# Editing a nanobody against an Immunity protein 35 domain

A phenylalanine on a helix, close to an exposed strand edge and the N-terminal segment, marked the site on this target, an Immunity protein 35 domain-containing protein from Micromonosporaceae.

Target sequence (possibly one domain of the protein): MDEEVLPDAEAVSAFFEKRAHRIAPHGRRANAYWIGPAGGEDVMRVDVDYDAGRAALRWLPDNSHGVELDPGAPIVVLESSEHPPVTIPGTLARVSIDLARAAVAAYIRTGQRPSSVAWAAG

Starting nanobody: QVQLVESGGGLVQPGGSLRLSCAASGFTFSVYLMNWVRQPPGKGLEWVSDIWNDGSRTTYADSVEGRFTIIRDNDKKMVYLQMTSLKTEDTAVYYCARGFVISTSGGSILFLDYEGQGTQVTVSS

Predicted structure:
């Protein structure tokens, strides 16, 4: 586990940008991310497929998901190097990568489900 | 909305003691690992200590271990840093911070989000 002190939310964007160039073992630039308070349970799941240009943004406590784009093709992401890739339905992959990054940064600043995102119940 | 308000800093002589306080509001305090970080004059931020959400575990930077004690009170939404045997090297602005983790298949990273203005500790004779 890597640790670093990050004084601002721009580091979140840099973290995701570094990973935008990585091809995962399933041959795509696509990963799953879990975000939450240190020492606590994850509250946000983000699935990003840079090749498809789409992401899924989920708020785990109430099983809601972010809605920006019309439903499209499913995306395929890697959750773990020890398991097969996971297909995320096009009905969940409803946000742009830019909105997903902004939502993570907003969560980190506020500790709350980002209000700048339209959320639909799961 | 989220607020972290640090206080208790001041001017002390080497060998002295101070107790810093951090008052939290606007978020669910009891689910977060809380941290103290500091910024010495002309330097970047450095991590000082953390305390788990339930207070069951504390860790310290080598430079302060044995001299500083982190304490939390979830009922009052407070974090404290009891400092003893202060040295001139402890001179810094001190901030409390919430910890966040992002995990992925390639590993995890800890982000420390500090919100307050900090509190100045100056150790000089």
């Amino acid at each position: 586990m890597d640790e670093e002190v990050l004084p601002d939310a721009e580091a979140v964007s840099a973290f995701f940008e570094k990973r935008a160039h990585r091809i995962a073992p399933h041959g795509r630039r696509a990963n799953a991310y879990w975000i939450g308070p240190a020492g606590g349970e994850d509250v946000m799941r983000v699935d990003v497929d840079y090749d498809a240009g789409r992401a899924a943004l989920r708020w785990l406590p109430d099983n809601s998901h972010g809605v920006e784009l019309d439903p499209g093709a499913p995306i395929v992401v890697l959750e773990s190097s020890e398991h097969p890739p996971v297909t995320i339905p096009g009905t969940l992959a409803r946000v742009s990568i830019d909105l997903a990054r902004a939502a993570v940064a907003a969560y980190i600043r506020t500790g709350q489900r980002p209000s700048s995102v339209a959320w639909a119940a799961g | 909305q989220v607020q972290l308000v640090e206080s208790g800093g001041g001017l002390v002589q080497p060998g002295g003691s101070l107790r810093l306080s951090c008052a939290a509001s606007g978020f669910t305090f009891s689910v977060y690992l809380m941290n103290w970080v500091r910024q010495p004059p002309g330097k970047g931020l450095e991590w000082v200590s953390d305390i788990w959400n339930d207070g069951s575990r504390t860790t310290y930077a080598d430079s302060v271990e044995g001299r500083f004690t982190i304490i939390r009170d979830n009922d009052k939404k407070m974090v404290y840093l009891q400092m003893t045997s202060l040295k001139t090297e402890d001179t810094a602005v001190y901030y409390c911070a919430r910890g966040f983790v992002i995990s992925t298949s390639g590993g995890s990273i800890l982000f420390l989000d500090y919100e307050g203005q900090g509190t100045q500790v100056t150790v000089s004779s």

Every structure and effect described here was computed, and none was measured. Numbering is sequential along each chain and follows no antibody scheme. Each variant edited the best binder so far, called the parent.

At the start, the binder's long CDR3 loop formed backbone hydrogen bonds with target W34, G36 and A38. Binder F100 lay against target Y107, I108 and G111, while binder I102, I109 and F111 gathered around that phenylalanine, target F15.

## 1. I109T + D113T

Binder I109 touched target E4 and F15, and D113 touched target I108. Basically, the pair pushed predicted binding upward, and this variant became the parent. T109 kept both partners and added target D2, while T113 only grazed target L6 and I108. Removing a charge beside hydrophobic residues may have helped, as may a more polar side chain beside acidic ones.

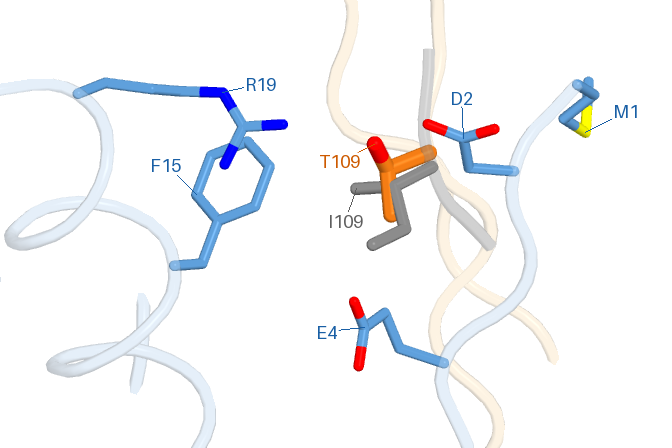
I109T is shown with the old side chain gray, the new one orange, and target D2, E4 and F15 blue. Dashes in these pictures mark polar contacts in a single prediction; the discussion ignores those that don't recur across predictions.

## 2. T104S + T109V

Binder T104 touched target Y33 and hydrogen-bonded to the A32 backbone; T109 touched target D2, E4 and F15. What these edits did, basically, was leave predicted binding about as it was, so the parent stayed. S104 lost the A32 bond and V109 lost D2, suggesting that neither contact mattered much.

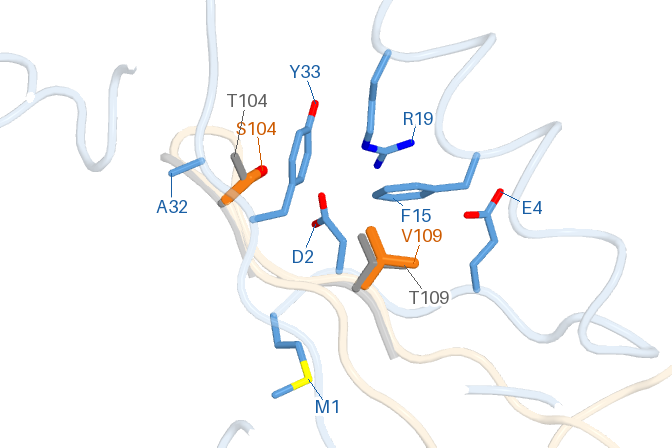
T109V and T104S are shown with target D2, E4, F15, A32 and Y33.

## 3. L33S + V101S

Binder L33 and V101 both rested on target A38, with backbone bonds to target A38 and G36 respectively. Here's the takeaway for this pair: predicted binding improved, and both edits were kept. S101 preserved its contacts, S33 lost its backbone bond, and binder W47 reached target V5, while several other contacts lapsed. The contacts did not clearly explain the gain.

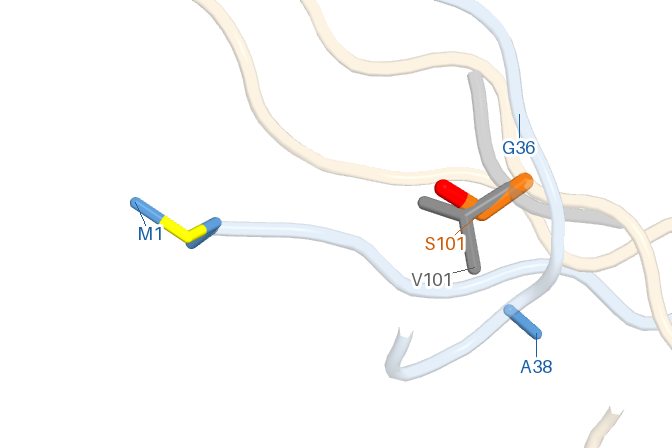
V101S is shown with target M1, G36 and A38.

## 4. S33W + T104Y + G107W + T109L

Binder S33 touched target A38, T104 met A32 and Y33, G107 grazed M1 and D2, and T109 met E4 and F15. With these edits in place, predicted binding fell sharply, and they were dropped. W33 and Y104 gained hydrogen bonds to target A38 and R19, but W107 found no steady partner and L109 lost E4. The added bulk may have unseated the loop.

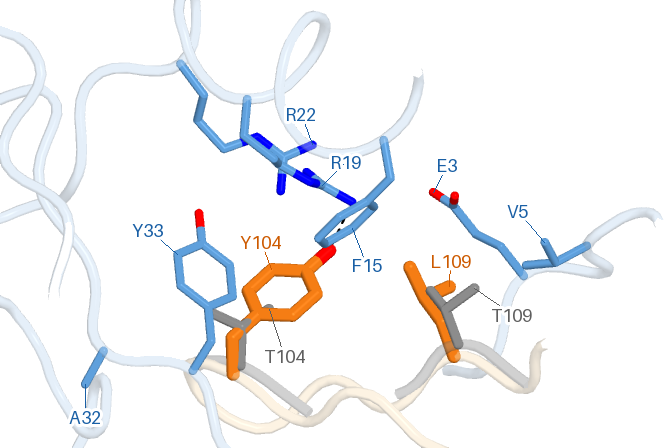
T104Y and T109L are shown with target F15, R19, A32 and Y33.

## 5. F100I + S101Y

Binder F100 lay against target Y107, I108 and G111, and S101 met target G36 and A38. Basically, the pair pushed modelled binding downward, and the parent stayed. I100 no longer reached G111, and Y101 gained no partner for its extra size. A branched side chain perhaps covered this helix end less well than a flat ring.

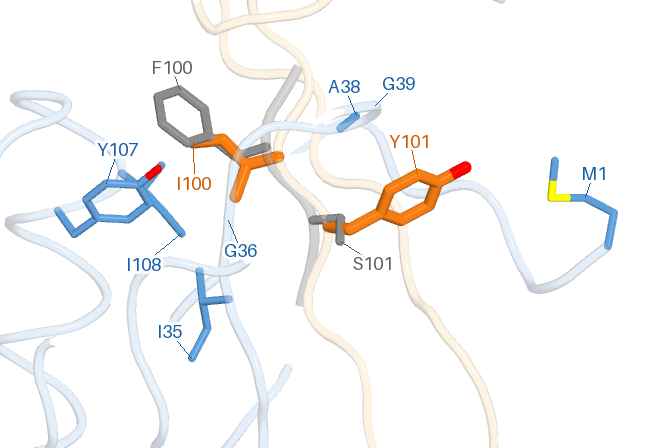
S101Y and F100I are shown with target G36, A38, Y107 and I108.

## 6. R98Y + T109Y + F111N

Binder R98 grazed target residues 109–111, T109 touched target E4 and F15, and F111 sat among target L6, A11, V12, F15 and I108. What the trio did, basically, was greatly reduce predicted binding, and it was dropped. Both tyrosines added contacts, but N111 managed only target V12 and a bond to the L6 backbone. Pulling a ring out of that hydrophobic pocket was the likeliest cost.

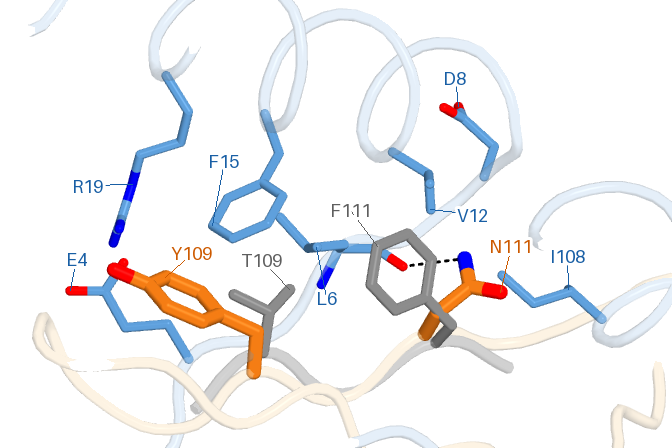
F111N and T109Y are shown with target L6, V12, F15 and I108.

## 7. V31I + N53K + T104S

Binder V31 grazed target P37, N53 had no steady partner, and T104 met target A32 and Y33. The takeaway for this trio: predicted binding improved, making it the parent. I31 and K53 only brushed target P37 and G40, and S104 kept just Y33. Elsewhere, binder R98 bonded to the target T110 backbone and I102 reached target I108, so the benefit may have been indirect.

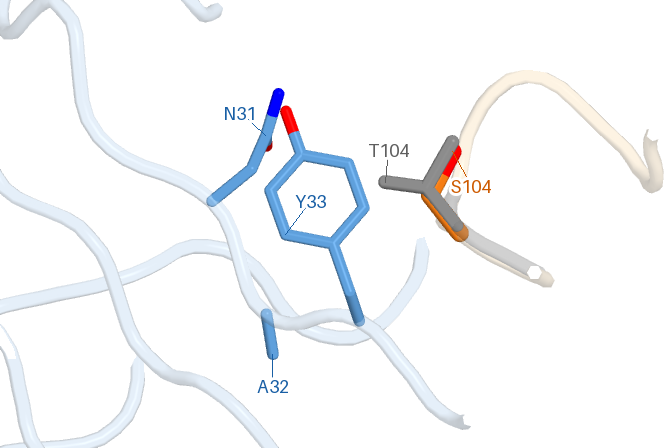
T104S is shown with target N31, A32 and Y33.

## 8. S105Y + L112N

Binder S105 touched target L78 and S80, while L112 had no steady partner. With both edits in place, modelled binding fell, and the parent stayed. Y105 added target P25 and S81, and N112 grazed D8, but binder I102 and F111 both lost target I108. Gains at the rim apparently came at the expense of central packing.

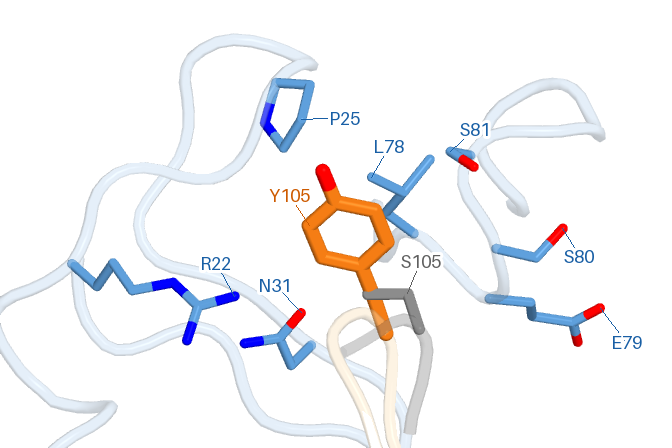
S105Y is shown with target P25, L78, S80 and S81.

## 9. F100Y + S105A + T113P

Binder F100 covered target Y107, I108 and G111, S105 touched target L78 and S80, and T113 grazed target I108. Basically, these edits pushed predicted binding downward and were dropped. All three positions kept their partners, but binder R98 lost target T110 and I102 lost target I108. The added hydroxyl or the rigid proline may have shifted the loop's base.

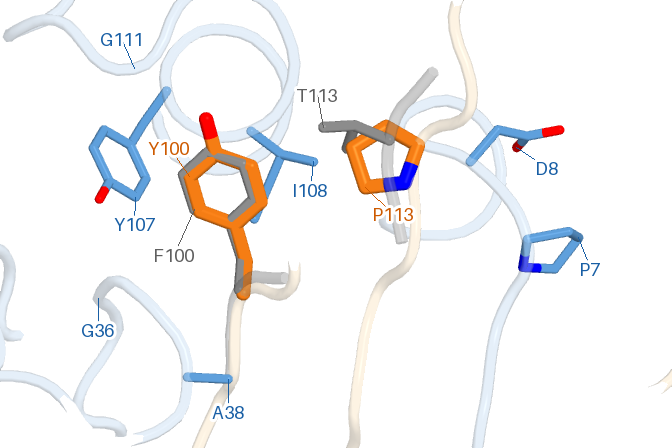
F100Y and T113P are shown with target Y107, I108 and G111.

## 10. F100W + S103G

Binder F100 covered the same helix end, and S103 paired with the backbone of target W34. What the pair did, basically, was cut predicted binding steeply, so the parent stayed. Both new residues held those contacts, though binder R98 lost its bond to target T110. The contacts explained little; an oversized ring or a glycine-loosened strand could have been responsible.

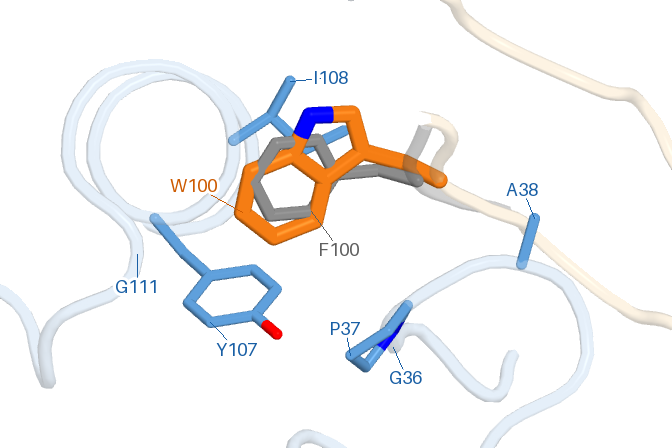
F100W is shown with target P37, Y107, I108 and G111.

## 11. F100Y + S103G + S104L + S105H

Binder F100 sat on the helix end, while serines 103–105 ran along target W34, Y33, L78 and S80. Here's the takeaway for this set: predicted binding deteriorated badly, and it was dropped. The binder could not be placed reliably, so no contacts could be interpreted. S103G recurring in a large loss cast suspicion on glycine without isolating it.

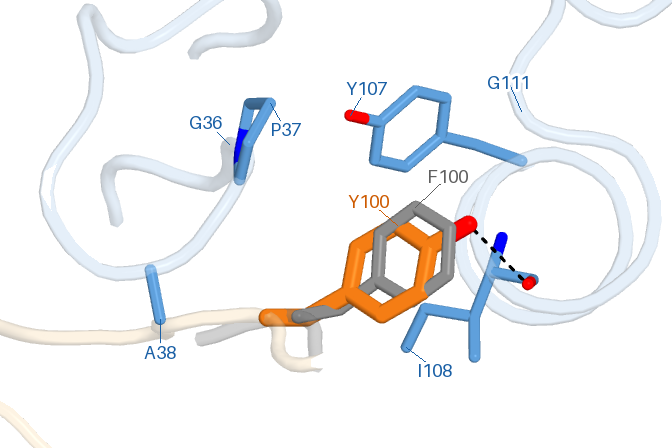
F100Y is shown with target Y107, I108 and G111.

## 12. R98Q + G99P

Binder R98 and G99 hydrogen-bonded to the backbones of target T110 and A38 respectively. With this pair in place, predicted binding fell far, and the parent stayed. Q98 had no steady partner, while P99 remained against A38. Proline lacks an amide hydrogen and restricts the backbone, so strain may have compounded the loss of arginine's reach.

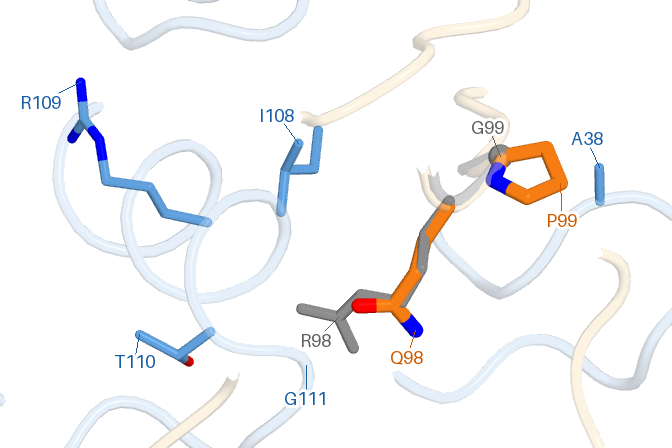
G99P and R98Q are shown with target A38, R109 and T110.

## 13. R98L + F100Q + T113F

Binder R98 bonded to target T110, F100 covered the helix end, and T113 grazed target I108. Basically, the trio pushed modelled binding far downward and was dropped. L98 lost contact, Q100 hydrogen-bonded to target Y107 and I108, and F113 lay on target I108 and R109. The new contacts probably could not replace the aromatic packing and the arginine.

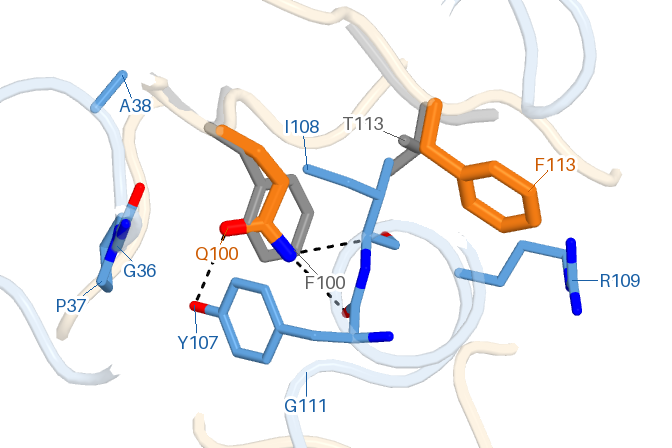
F100Q and T113F are shown with target Y107, I108 and R109.

## 14. K53S + S105T + T113W

Binder K53 and T113 brushed target G40 and I108, and S105 touched target L78 and S80. What these edits did, basically, was reduce predicted binding, so the parent stayed. S53 had no steady partner, T105 added target N31 and E79, and W113 spread onto target P7, D8 and R109. Binder R98, F100 and I102 each lost a contact, perhaps because tryptophan wedged the loop outward.

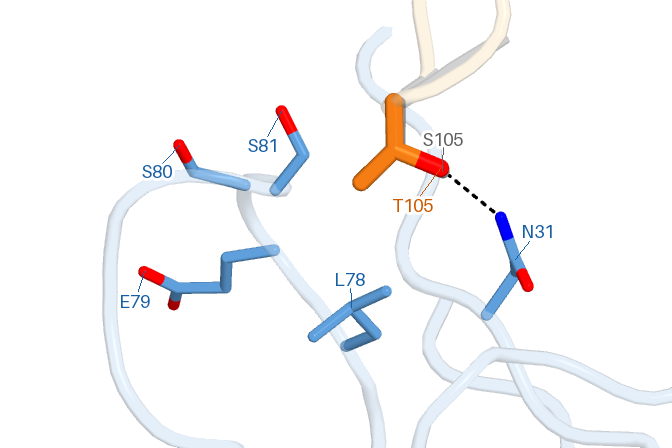
S105T is shown with target N31, L78, E79 and S80.

## 15. Y32S + S101M + S105T

Binder Y32 rested on target P37, S101 met G36 and A38, and S105 met L78 and S80. The takeaway for this variant: predicted binding deteriorated greatly, and it was dropped. M101 added target M1 and T105 added E79, but S32 lost P37. Aromatic rings pack well against proline, making that loss a plausible cause.

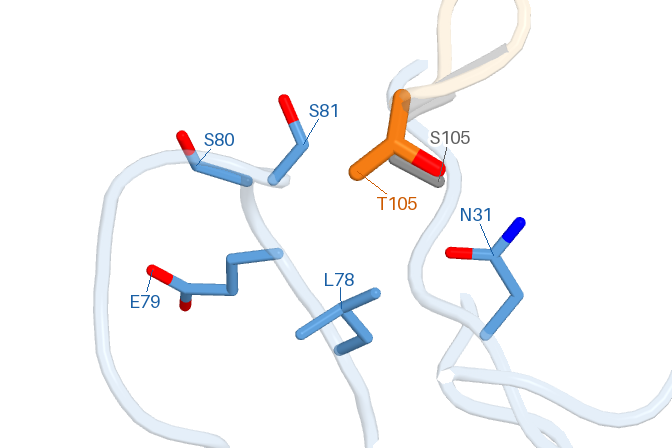
S105T is shown beside target L78, E79 and S80.

## 16. R98K + F100R + L112M

Binder R98 bonded to target T110, F100 covered the helix end, and L112 had no steady partner. With these edits in place, modelled binding fell heavily, and the parent stayed. K98 lost the bond, R100 kept the ring's partners and bonded to the target I108 backbone, and M112 skimmed target residues 4–7. Charge alone seemed insufficient at 98, and arginine was probably a poor substitute for the ring at 100.

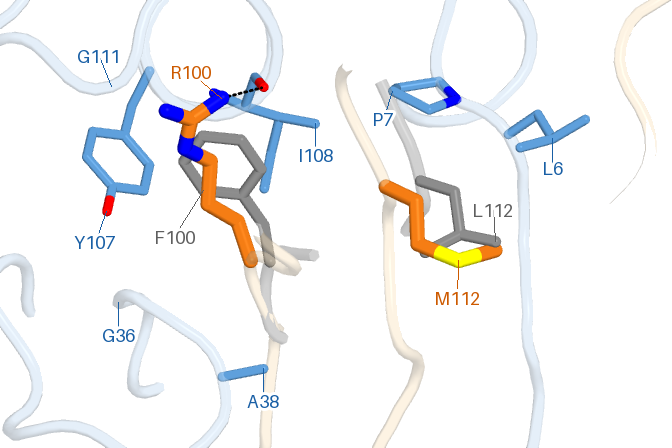
F100R and L112M are shown with target L6, P7, Y107 and I108.

## 17. W52N + S105A + G106D + L110I

Binder W52 and G106 had no steady partners, S105 touched target L78 and S80, and L110 grazed target A38. Basically, these edits pushed predicted binding upward and were kept. D106 formed a salt bridge with target R22, while I110 nestled against target M1 and A38 and paired with the D2 and E4 backbones. N52 stayed clear of the target, and A105 kept its partners. The charge pair and tighter strand pairing were the likeliest contributors, though neither was isolated.

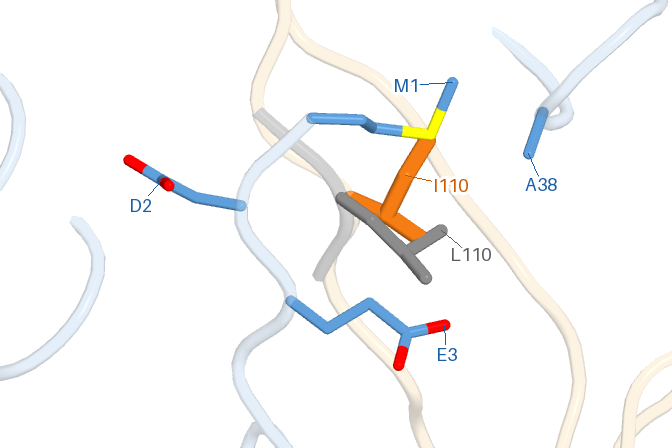
L110I is shown with target M1, D2, E3 and A38.

## What the target wants from a binder

Variant 17 was the best design, with a confidently modelled interface and far better predicted binding than the start. It carried V31I + L33S + W52N + N53K + V101S + T104S + S105A + G106D + I109T + L110I + D113T.

Final sequence: QVQLVESGGGLVQPGGSLRLSCAASGFTFSIYSMNWVRQPPGKGLEWVSDINKDGSRTTYADSVEGRFTIIRDNDKKMVYLQMTSLKTEDTAVYYCARGFSISSADGSTIFLTYEGQGTQVTVSS

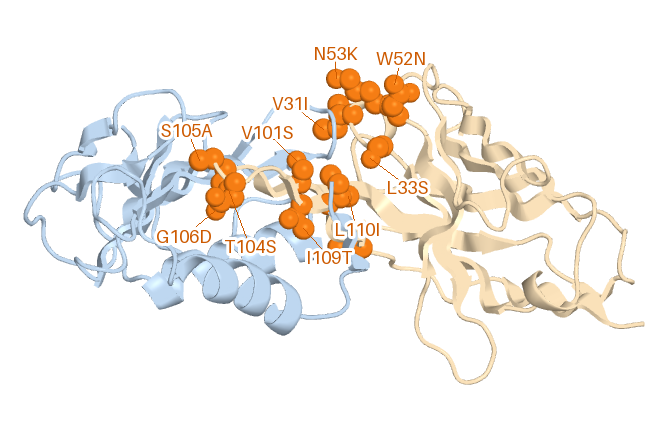
The final complex is shown with the target pale blue, the binder pale orange, and side chains that differ from the start as orange spheres.

Because edits always came in groups, preferences at single positions remain inferences. The predictions favored a loop that paired its backbone with two stretches of the target: binder 99, 101 and 103 with target A38, G36 and W34, and binder 110 and 112 with the N-terminal segment. Hydrophobic side chains anchored it, with binder F111 in the pocket around target F15, I102 alongside, and F100 on target Y107 and I108.

Around this core, the predictions favored binder R98 reaching the helix-end backbone, an aromatic at 32 against target P37, an acid at 106 facing target R22, and isoleucine at 110. They favored small side chains at binder 101, 104 and 105, and threonine at 109 and 113. They disfavored variants that replaced binder Y32, R98, F100 or F111, put proline at 99 or glycine at 103, or added bulky rings at the rim, even when those rings made new contacts.